Sixteen Questions at a Histidine Loop: Designing a Binder for Dihydrofolate Reductase

A histidine on an exposed loop is the most distinctive feature of this site: aromatic, able to hydrogen bond, and flanked by greasy residues and lysines. It belongs to dihydrofolate reductase from a Bacteroidales bacterium, an enzyme that makes tetrahydrofolate. The structures and binding outcomes below are all computed inferences; none has been measured.

Target: MIINNLAMIVAIAKNGAIGRKNELLWHIPEDLKYFKETTSGHPVIMGWNTWLSLPKKPLPNRTNIIISYENQCLEGCIVFNNIKDCLEYVKTQDTTCFIMGGASIYKQLIDYTNRLYITWIDEACYDADVFFPIEKIEEFSLVSTKNMYSEKTKLMLSFNIYER

Starting binder: DKKGVYKDLLELFENGNMEYEKIASIFKKHGYSEKELVYAEILYEFWQEGEEELVALFIASLR

Modelled complex:
């Protein structure tokens, strides 16, 4: 069942790559600005390892929702130990909830997701070992594209929005 | 191997001492090339603009 206020936000290389050895492949200031602007004021959903990676927790101006399969009690955020309870919470929200990763969370939740905010990076990473389920994107329709050149990183970016 | 950059940048960030030379030194210590010192420029510019969240997100992207 697709949840009409559940979205994903992710940056993806041409070949579907999002990571290598537990690190992000690309460090792009324009994409980080886009992430902050798009998700501010909205709940964000992340896995435990993504939460641990944040130097400053929780992300400000956003309800931080953590999916952890071990029982966790964290100040300043909402923790679910299963996907069902997280999705029931999402349904009670009157605004878009953004899934921000990692790869396991993207794979587990994409079938419930109504909208994809994808930053396509116009380069491939052939030694990547973490991927977004890009075959699922075919089930969505492209509704918005904004192209940009990142001067400092020398990368072409496409900020795409897909809906179904 | 670039694995230690995250920890050293995190310590610098927590101390509030994000000077360009210190950031660049951390990247050089961890084997980043001169071309990759653009990352130090990005972090320093975010810090100078008061964009503390973007500094943190950039550091998280390096873990």
């Amino acid at each position: 069942m697709i949840i009409n206020n559940l979205a994903m936000i992710v940056a993806i290389a041409k070949n579907g790559a999002i990571g290598r050895k537990n690190e992000l492949l690309w460090h792009i200031p324009e994409d980080l600005k886009y992430f902050k602007e798009t998700t501010s004021g909205h709940p964000v959903i992340m896995g435990w390892n993504t939460w641990l990676s944040l130097p400053k927790k929780p992300l400000p101006n956003r309800t931080n929702i953590i999916i952890s399969y071990e029982n966790q009690c964290l100040e300043g955020c909402i923790v679910f130990n299963n996907i069902k309870d997280c999705l029931e919470y999402v349904k009670t929200q009157d605004t878009t909830c953004f899934i921000m990763g990692g790869a396991s969370i993207y794979k587990q939740l994409i079938d419930y997701t109504n909208r994809l905010y994808i930053t396509w990076i116009d380069e491939a990473c052939y030694d990547a070992d973490v991927f977004f389920p890009i075959e699922k994107i075919e089930e969505f329709s492209l509704v918005s594209t904004k192209n940009m050149y990142s001067e400092k990183t020398k990368l072409m970016l496409s900020f795409n929005i897909y809906e179904r | 191997d670039k694995k230690g950059v995250y920890k050293d940048l995190l310590e610098l960030f927590e101390n509030g001492n994000m000077e360009y030379e210190k950031i660049a030194s951390i990247f050089k210590k961890h084997g980043y090339s001169e071309k990759e010192l653009v990352y130090a420029e990005i972090l320093y510019e975010f810090w100078q603009e008061g964009e503390e969240e973007l500094v943190a997100l950039f550091i998280a992207s390096l873990r």

The histidine is H27 of the target. In the starting model, the binder's Y39, F58, S61 and L62 all meet it. Nearby, binder leucines and aromatics cover the target's P29, L32 and P55, while binder glutamates pair with its K36, K56, R62 and K152. Each question below replaces one or more binder residues in the current lead, which at first is the starting binder.

L54 opens the binder's helix 4 and lies against L32, K33 and K36 of the target. Tyrosine there would be larger, aromatic and partly polar. If L54Y were adopted, would it be worth keeping for binding purposes?

No, predicted binding declines sharply with it, and L54 stays. The model finds no dependable placement for the complex, so there are no new contacts to interpret. A plausible inference is that the larger ring does not fit where leucine did.

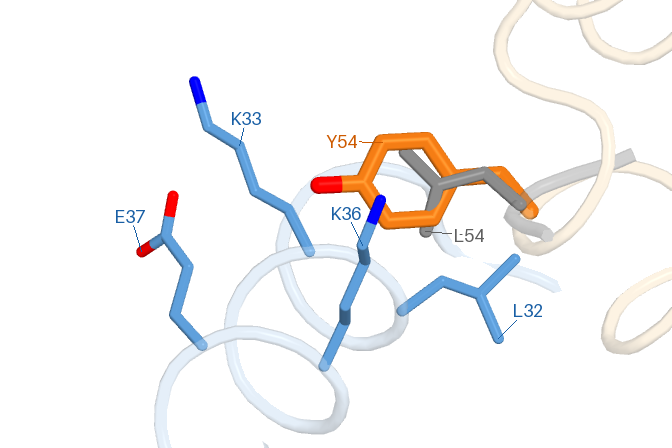
Close-up of L54Y, with the old side chain gray, the new one orange and target residues L32, K33, K36 and E37 blue. Dashes in these pictures mark polar contacts in a single prediction; the discussion ignores those that don't recur across predictions.

On helix 3, the binder's E45 forms a salt bridge with the target's K152. Aspartate carries the same charge on a shorter side chain. What is the verdict on E45D?

Neutral: predicted binding is about the same, and the current lead is unchanged. D45 still forms the salt bridge with K152. Keeping the negative charge opposite a lysine probably matters more here than the small change in length.

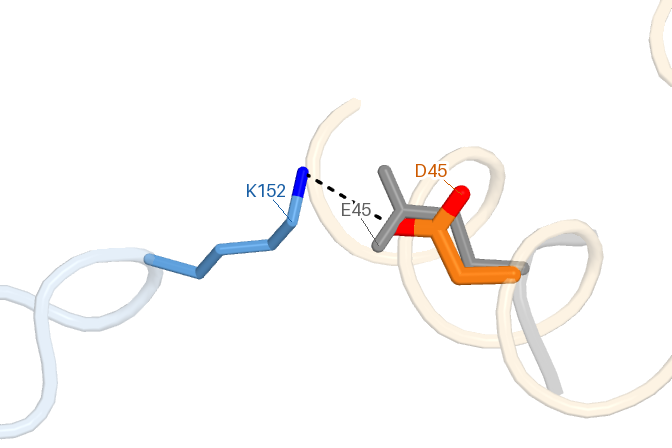
Close-up of E45D, with target residue K152.

Two replacements now come together. The binder's F46, on helix 3, packs against P29 and K33; its A56, on helix 4, touches P55. If we make F46W + A56Q, do we lose affinity?

Yes, affinity is predicted to fall, and neither replacement is kept. W46 rests on P29 and L32 instead of P29 and K33. Q56 touches P55 and K56, and its side chain hydrogen bonds to the backbone of K56. That added bond evidently does not rescue the design, but the pair cannot show which replacement does the harm.

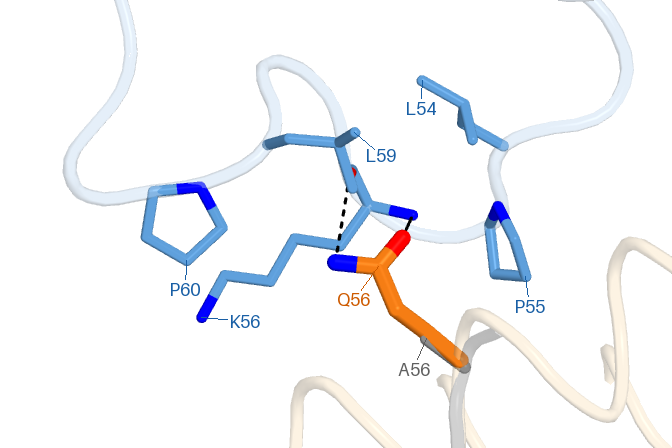
Close-up of A56Q, with target residues L54, P55, K56, L59 and P60.

Back to the binder's L54 and its contacts with L32, K33 and K36, this time with a smaller greasy residue. If you have time, could you check for me whether L54V gives the target a stronger partner than the current lead?

No, the model expects a much weaker one, so leucine stays. V54 reaches only L32 and loses both lysines. The likely reason is size: valine is too short to cover what leucine covers.

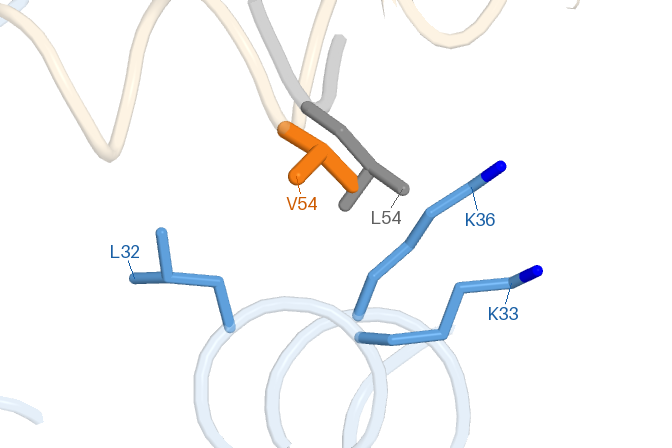
Close-up of L54V, with target residues L32, K33 and K36.

The binder's F46 returns alone, still packed on P29 and K33 of the target. How should the F46L variant be ranked against the current lead in binding the target?

Level with it, by prediction, and F46 is retained. L46 makes only marginal contact with K33, so this aromatic ring seems to contribute little. Elsewhere, L57 loses L32 and S61 loses its backbone hydrogen bond to H27. The same losses accompanied L54V, so they do not by themselves mark a poor design.

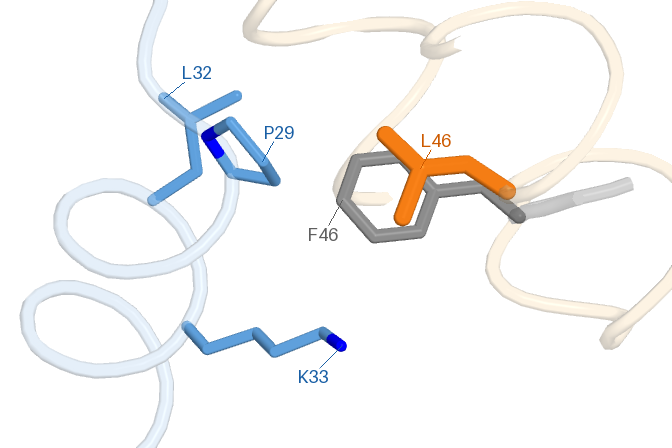
Close-up of F46L, with target residues P29, L32 and K33.

The binder's I59, on helix 4, packs against the target's P55. Glutamate would put a charge in its place. If I59E were adopted, would it be worth keeping for binding purposes?

Not especially; predicted binding barely changes, and I59 remains. E59 makes no lasting contact with the target, and Y6 and L10 also lose theirs, while A56, L57 and R63 gain some. The contacts do not clearly explain why the result holds level, though those gains may offset the losses.

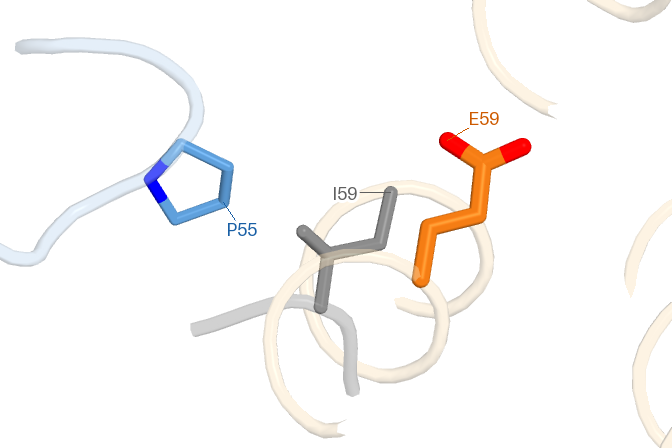
Close-up of I59E, with target residue P55.

One turn of thought along the same helix, the binder's F58 packs on H27 and L32. Leucine is also greasy but lacks the ring. What is the verdict on F58L?

Neutral, as far as the model can tell, and F58 stays. L58 still packs on both H27 and L32. A greasy side chain appears to be enough here, with no clear need for an aromatic one.

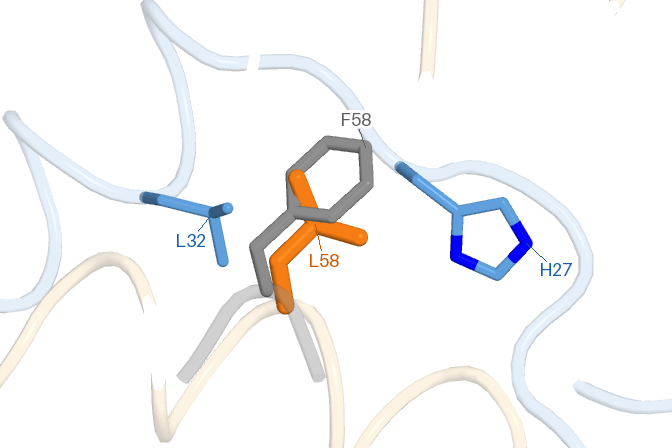
Close-up of F58L, with target residues H27 and L32.

Near the end of helix 4, the binder's L62 also packs on H27. Here the swap runs the other way, from leucine to an aromatic ring. If we make L62F, do we lose affinity?

No, we are predicted to gain it, and F62 is carried forward. F62 touches the same target residue as before, so the list of contacts alone does not explain the gain. Ring-to-ring contact with the histidine is a reasonable inference.

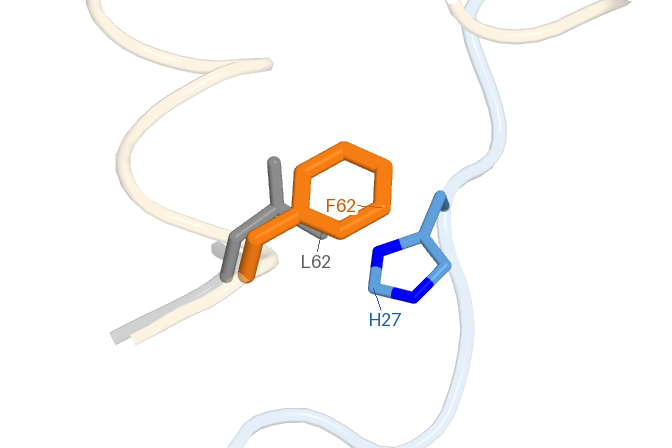
Close-up of L62F, with target residue H27.

Next to it, the binder's S61 packs on L24 and hydrogen bonds to H27 through both its backbone and its side chain. If you have time, could you check for me whether S61L gives the target a stronger partner than the current lead?

No, a weaker one is expected, so serine stays. L61 packs on L24 and H27 and keeps the backbone hydrogen bond, but leucine has no hydroxyl, and the side-chain bond is gone. That lost bond probably costs more than the extra packing returns.

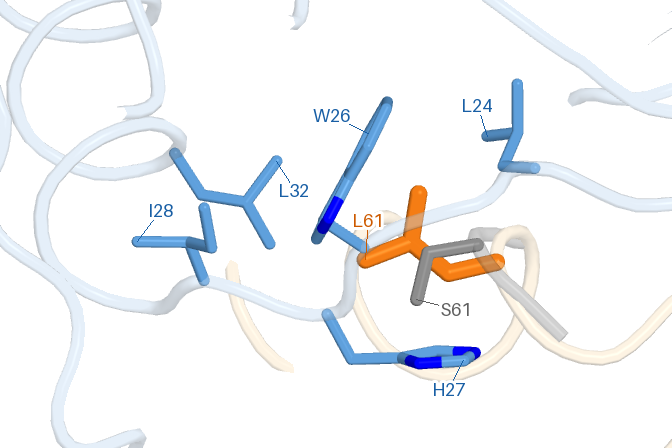
Close-up of S61L, with target residues L24, W26, H27, I28 and L32.

The binder's A60, on the same helix, rests against P55 of the target. Valine adds a little greasy bulk. How should the A60V variant be ranked against the current lead in binding the target?

Below it, by prediction, and alanine is kept. V60 actually touches more of the target: S53, L54 and P55. The contacts therefore do not explain the decline; crowding by the added bulk is possible but unproven.

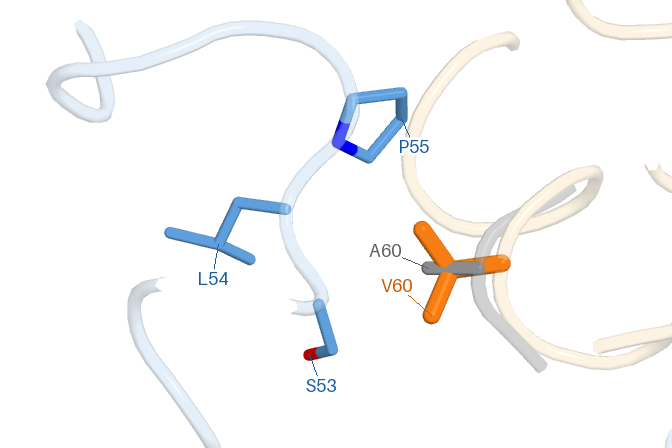
Close-up of A60V, with target residues S53, L54 and P55.

Another pair: the binder's K35, on helix 3, has no steady contact with the target, while S61 has its packing on L24 and its two hydrogen bonds to H27. If K35E + S61T were adopted, would it be worth keeping for binding purposes?

Yes, predicted binding improves with it, and both replacements join the current lead. T61 keeps both hydrogen bonds and now packs on H27 as well as L24. E35 only grazes the target's K154. Threonine's extra methyl group may help, but the pair alone cannot divide the credit.

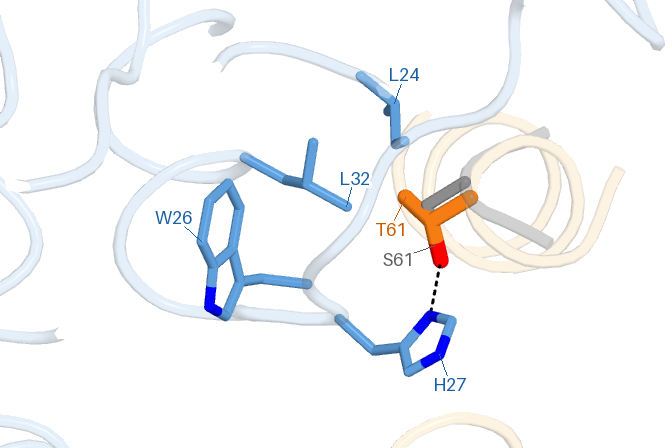
Close-up of S61T, with target residues L24, W26, H27 and L32.

The binder's F62, now in the lead, packs on H27. Glutamine is polar and has no ring. What is the verdict on F62Q?

Detrimental, and by a wide margin in the prediction; F62 stays. The whole binder shifts, Q62 lies against N49 instead of H27, and T61 loses its backbone hydrogen bond to H27. A polar side chain probably suits this spot poorly, since both leucine and phenylalanine pack on the histidine.

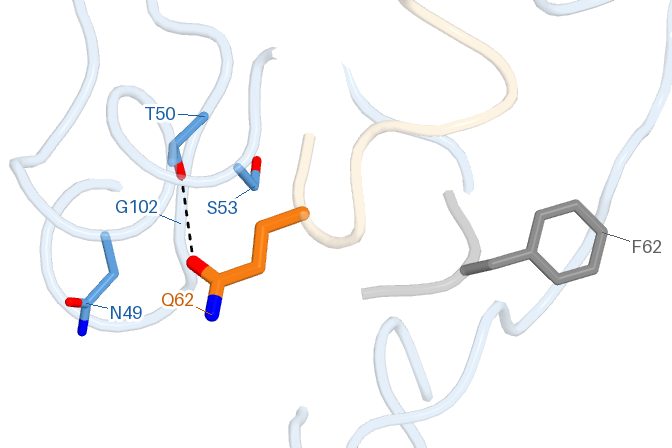
Close-up of F62Q, with the old binder laid onto the new pose and target residues N49, T50, S53 and G102.

The binder's T61 packs on L24 and H27 and makes both hydrogen bonds to H27. Returning it to serine, with E35 left in place, tests one half of the earlier pair. If we make T61S, do we lose affinity?

Yes, affinity is predicted to fall, so threonine is retained. S61 keeps both hydrogen bonds but loses the packing on L24 and H27. This supports a real contribution from threonine's methyl group, while the value of E35 remains unsettled.

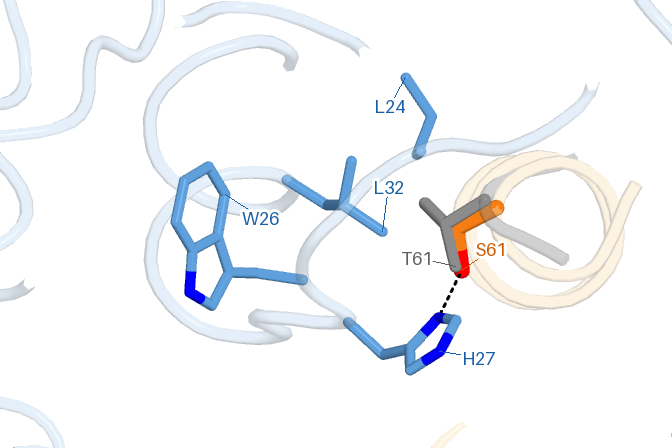
Close-up of T61S, with target residues L24, W26, H27 and L32.

At the binder's final position, R63 packs on the target's S53. Tyrosine would trade its positive charge for an aromatic ring. If you have time, could you check for me whether R63Y gives the target a stronger partner than the current lead?

Yes, a stronger partner is predicted, and Y63 is carried forward. It packs on L52 as well as S53, and Y6 regains a side-chain hydrogen bond to the backbone of S53. The ring's greasy contact with L52 is a likely part of the gain.

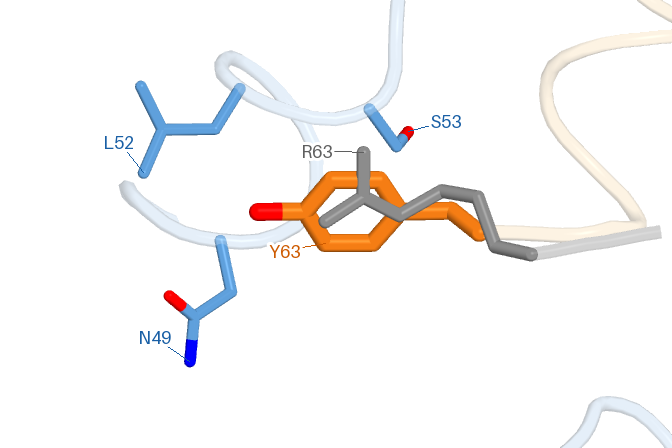
Close-up of R63Y, with target residues N49, L52 and S53.

With the binder's Y63 now covering L52 and S53, threonine offers a much smaller side chain. How should the Y63T variant be ranked against the current lead in binding the target?

Below it, according to the model, and tyrosine stays. T63 touches S53 but not L52, and A60 loses its own contact with S53. The smaller residue probably leaves too much of this patch uncovered.

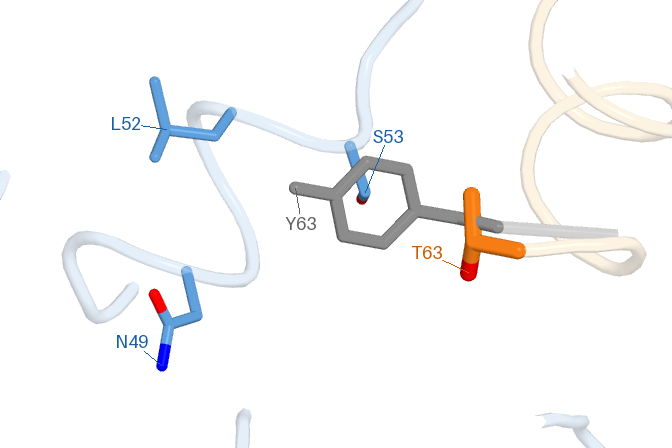
Close-up of Y63T, with target residues N49, L52 and S53.

The binder's E52, near the start of helix 4, forms a salt bridge with the target's K56. Isoleucine removes the charge. If E52I were adopted, would it be worth keeping for binding purposes?

Not especially; binding is predicted to barely change, and E52 is kept. I52 packs on K56 instead, perhaps along the greasy part of the lysine side chain, which may make up for the lost charge pairing.

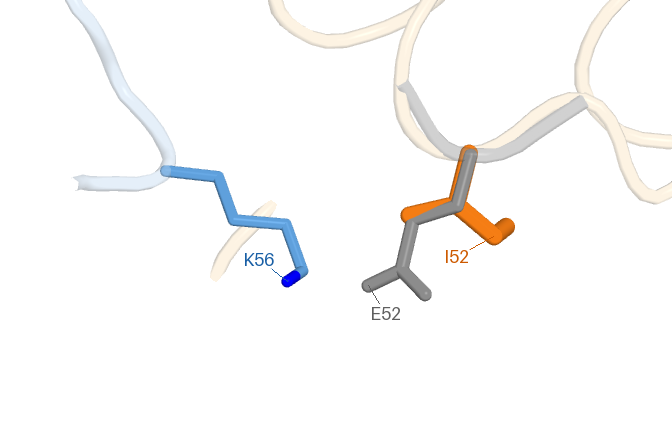
Close-up of E52I, with target residue K56.

The best design overall is therefore the starting binder with K35E, S61T, L62F and R63Y, and it is predicted to bind far better than the start.

Final binder: DKKGVYKDLLELFENGNMEYEKIASIFKKHGYSEEELVYAEILYEFWQEGEEELVALFIATFY

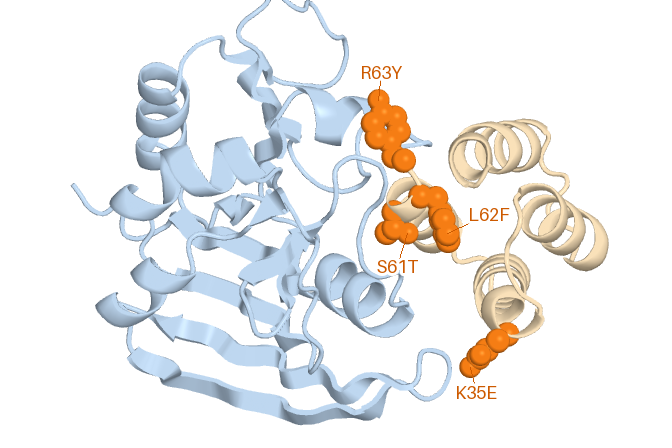
The whole final complex, with the target pale blue, the binder pale orange and the side chains that differ from the start shown as orange spheres.

What does this target want from a binder? The predictions favor care along helix 4 and the residue just after it. Position 54 wants leucine against L32, K33 and K36: both larger tyrosine and smaller valine look much worse. Position 61 wants a small side chain with a hydroxyl and a methyl group, as in threonine, to bond with H27 and pack beside it; serine gives up packing, and leucine gives up a bond. Position 62 wants a greasy side chain on H27, with phenylalanine favored over leucine and glutamine best avoided. Position 63 favors tyrosine, which covers L52 and S53, over arginine or threonine. At position 60, alanine is favored over bulkier valine.

Other positions look more forgiving, at least toward the replacements tried. Leucine serves about as well as phenylalanine at 46 and 58, and glutamate is tolerated in place of isoleucine at 59. Acidic residues suit the lysines around the site, and aspartate can stand in for glutamate at 45, yet the salt bridge from 52 seems dispensable. Two doubts remain: whether F46W or A56Q spoils their shared design, and whether K35E helps at all. The wider lesson is that more contacts do not guarantee a better prediction; what matters is the right size and chemistry at each place.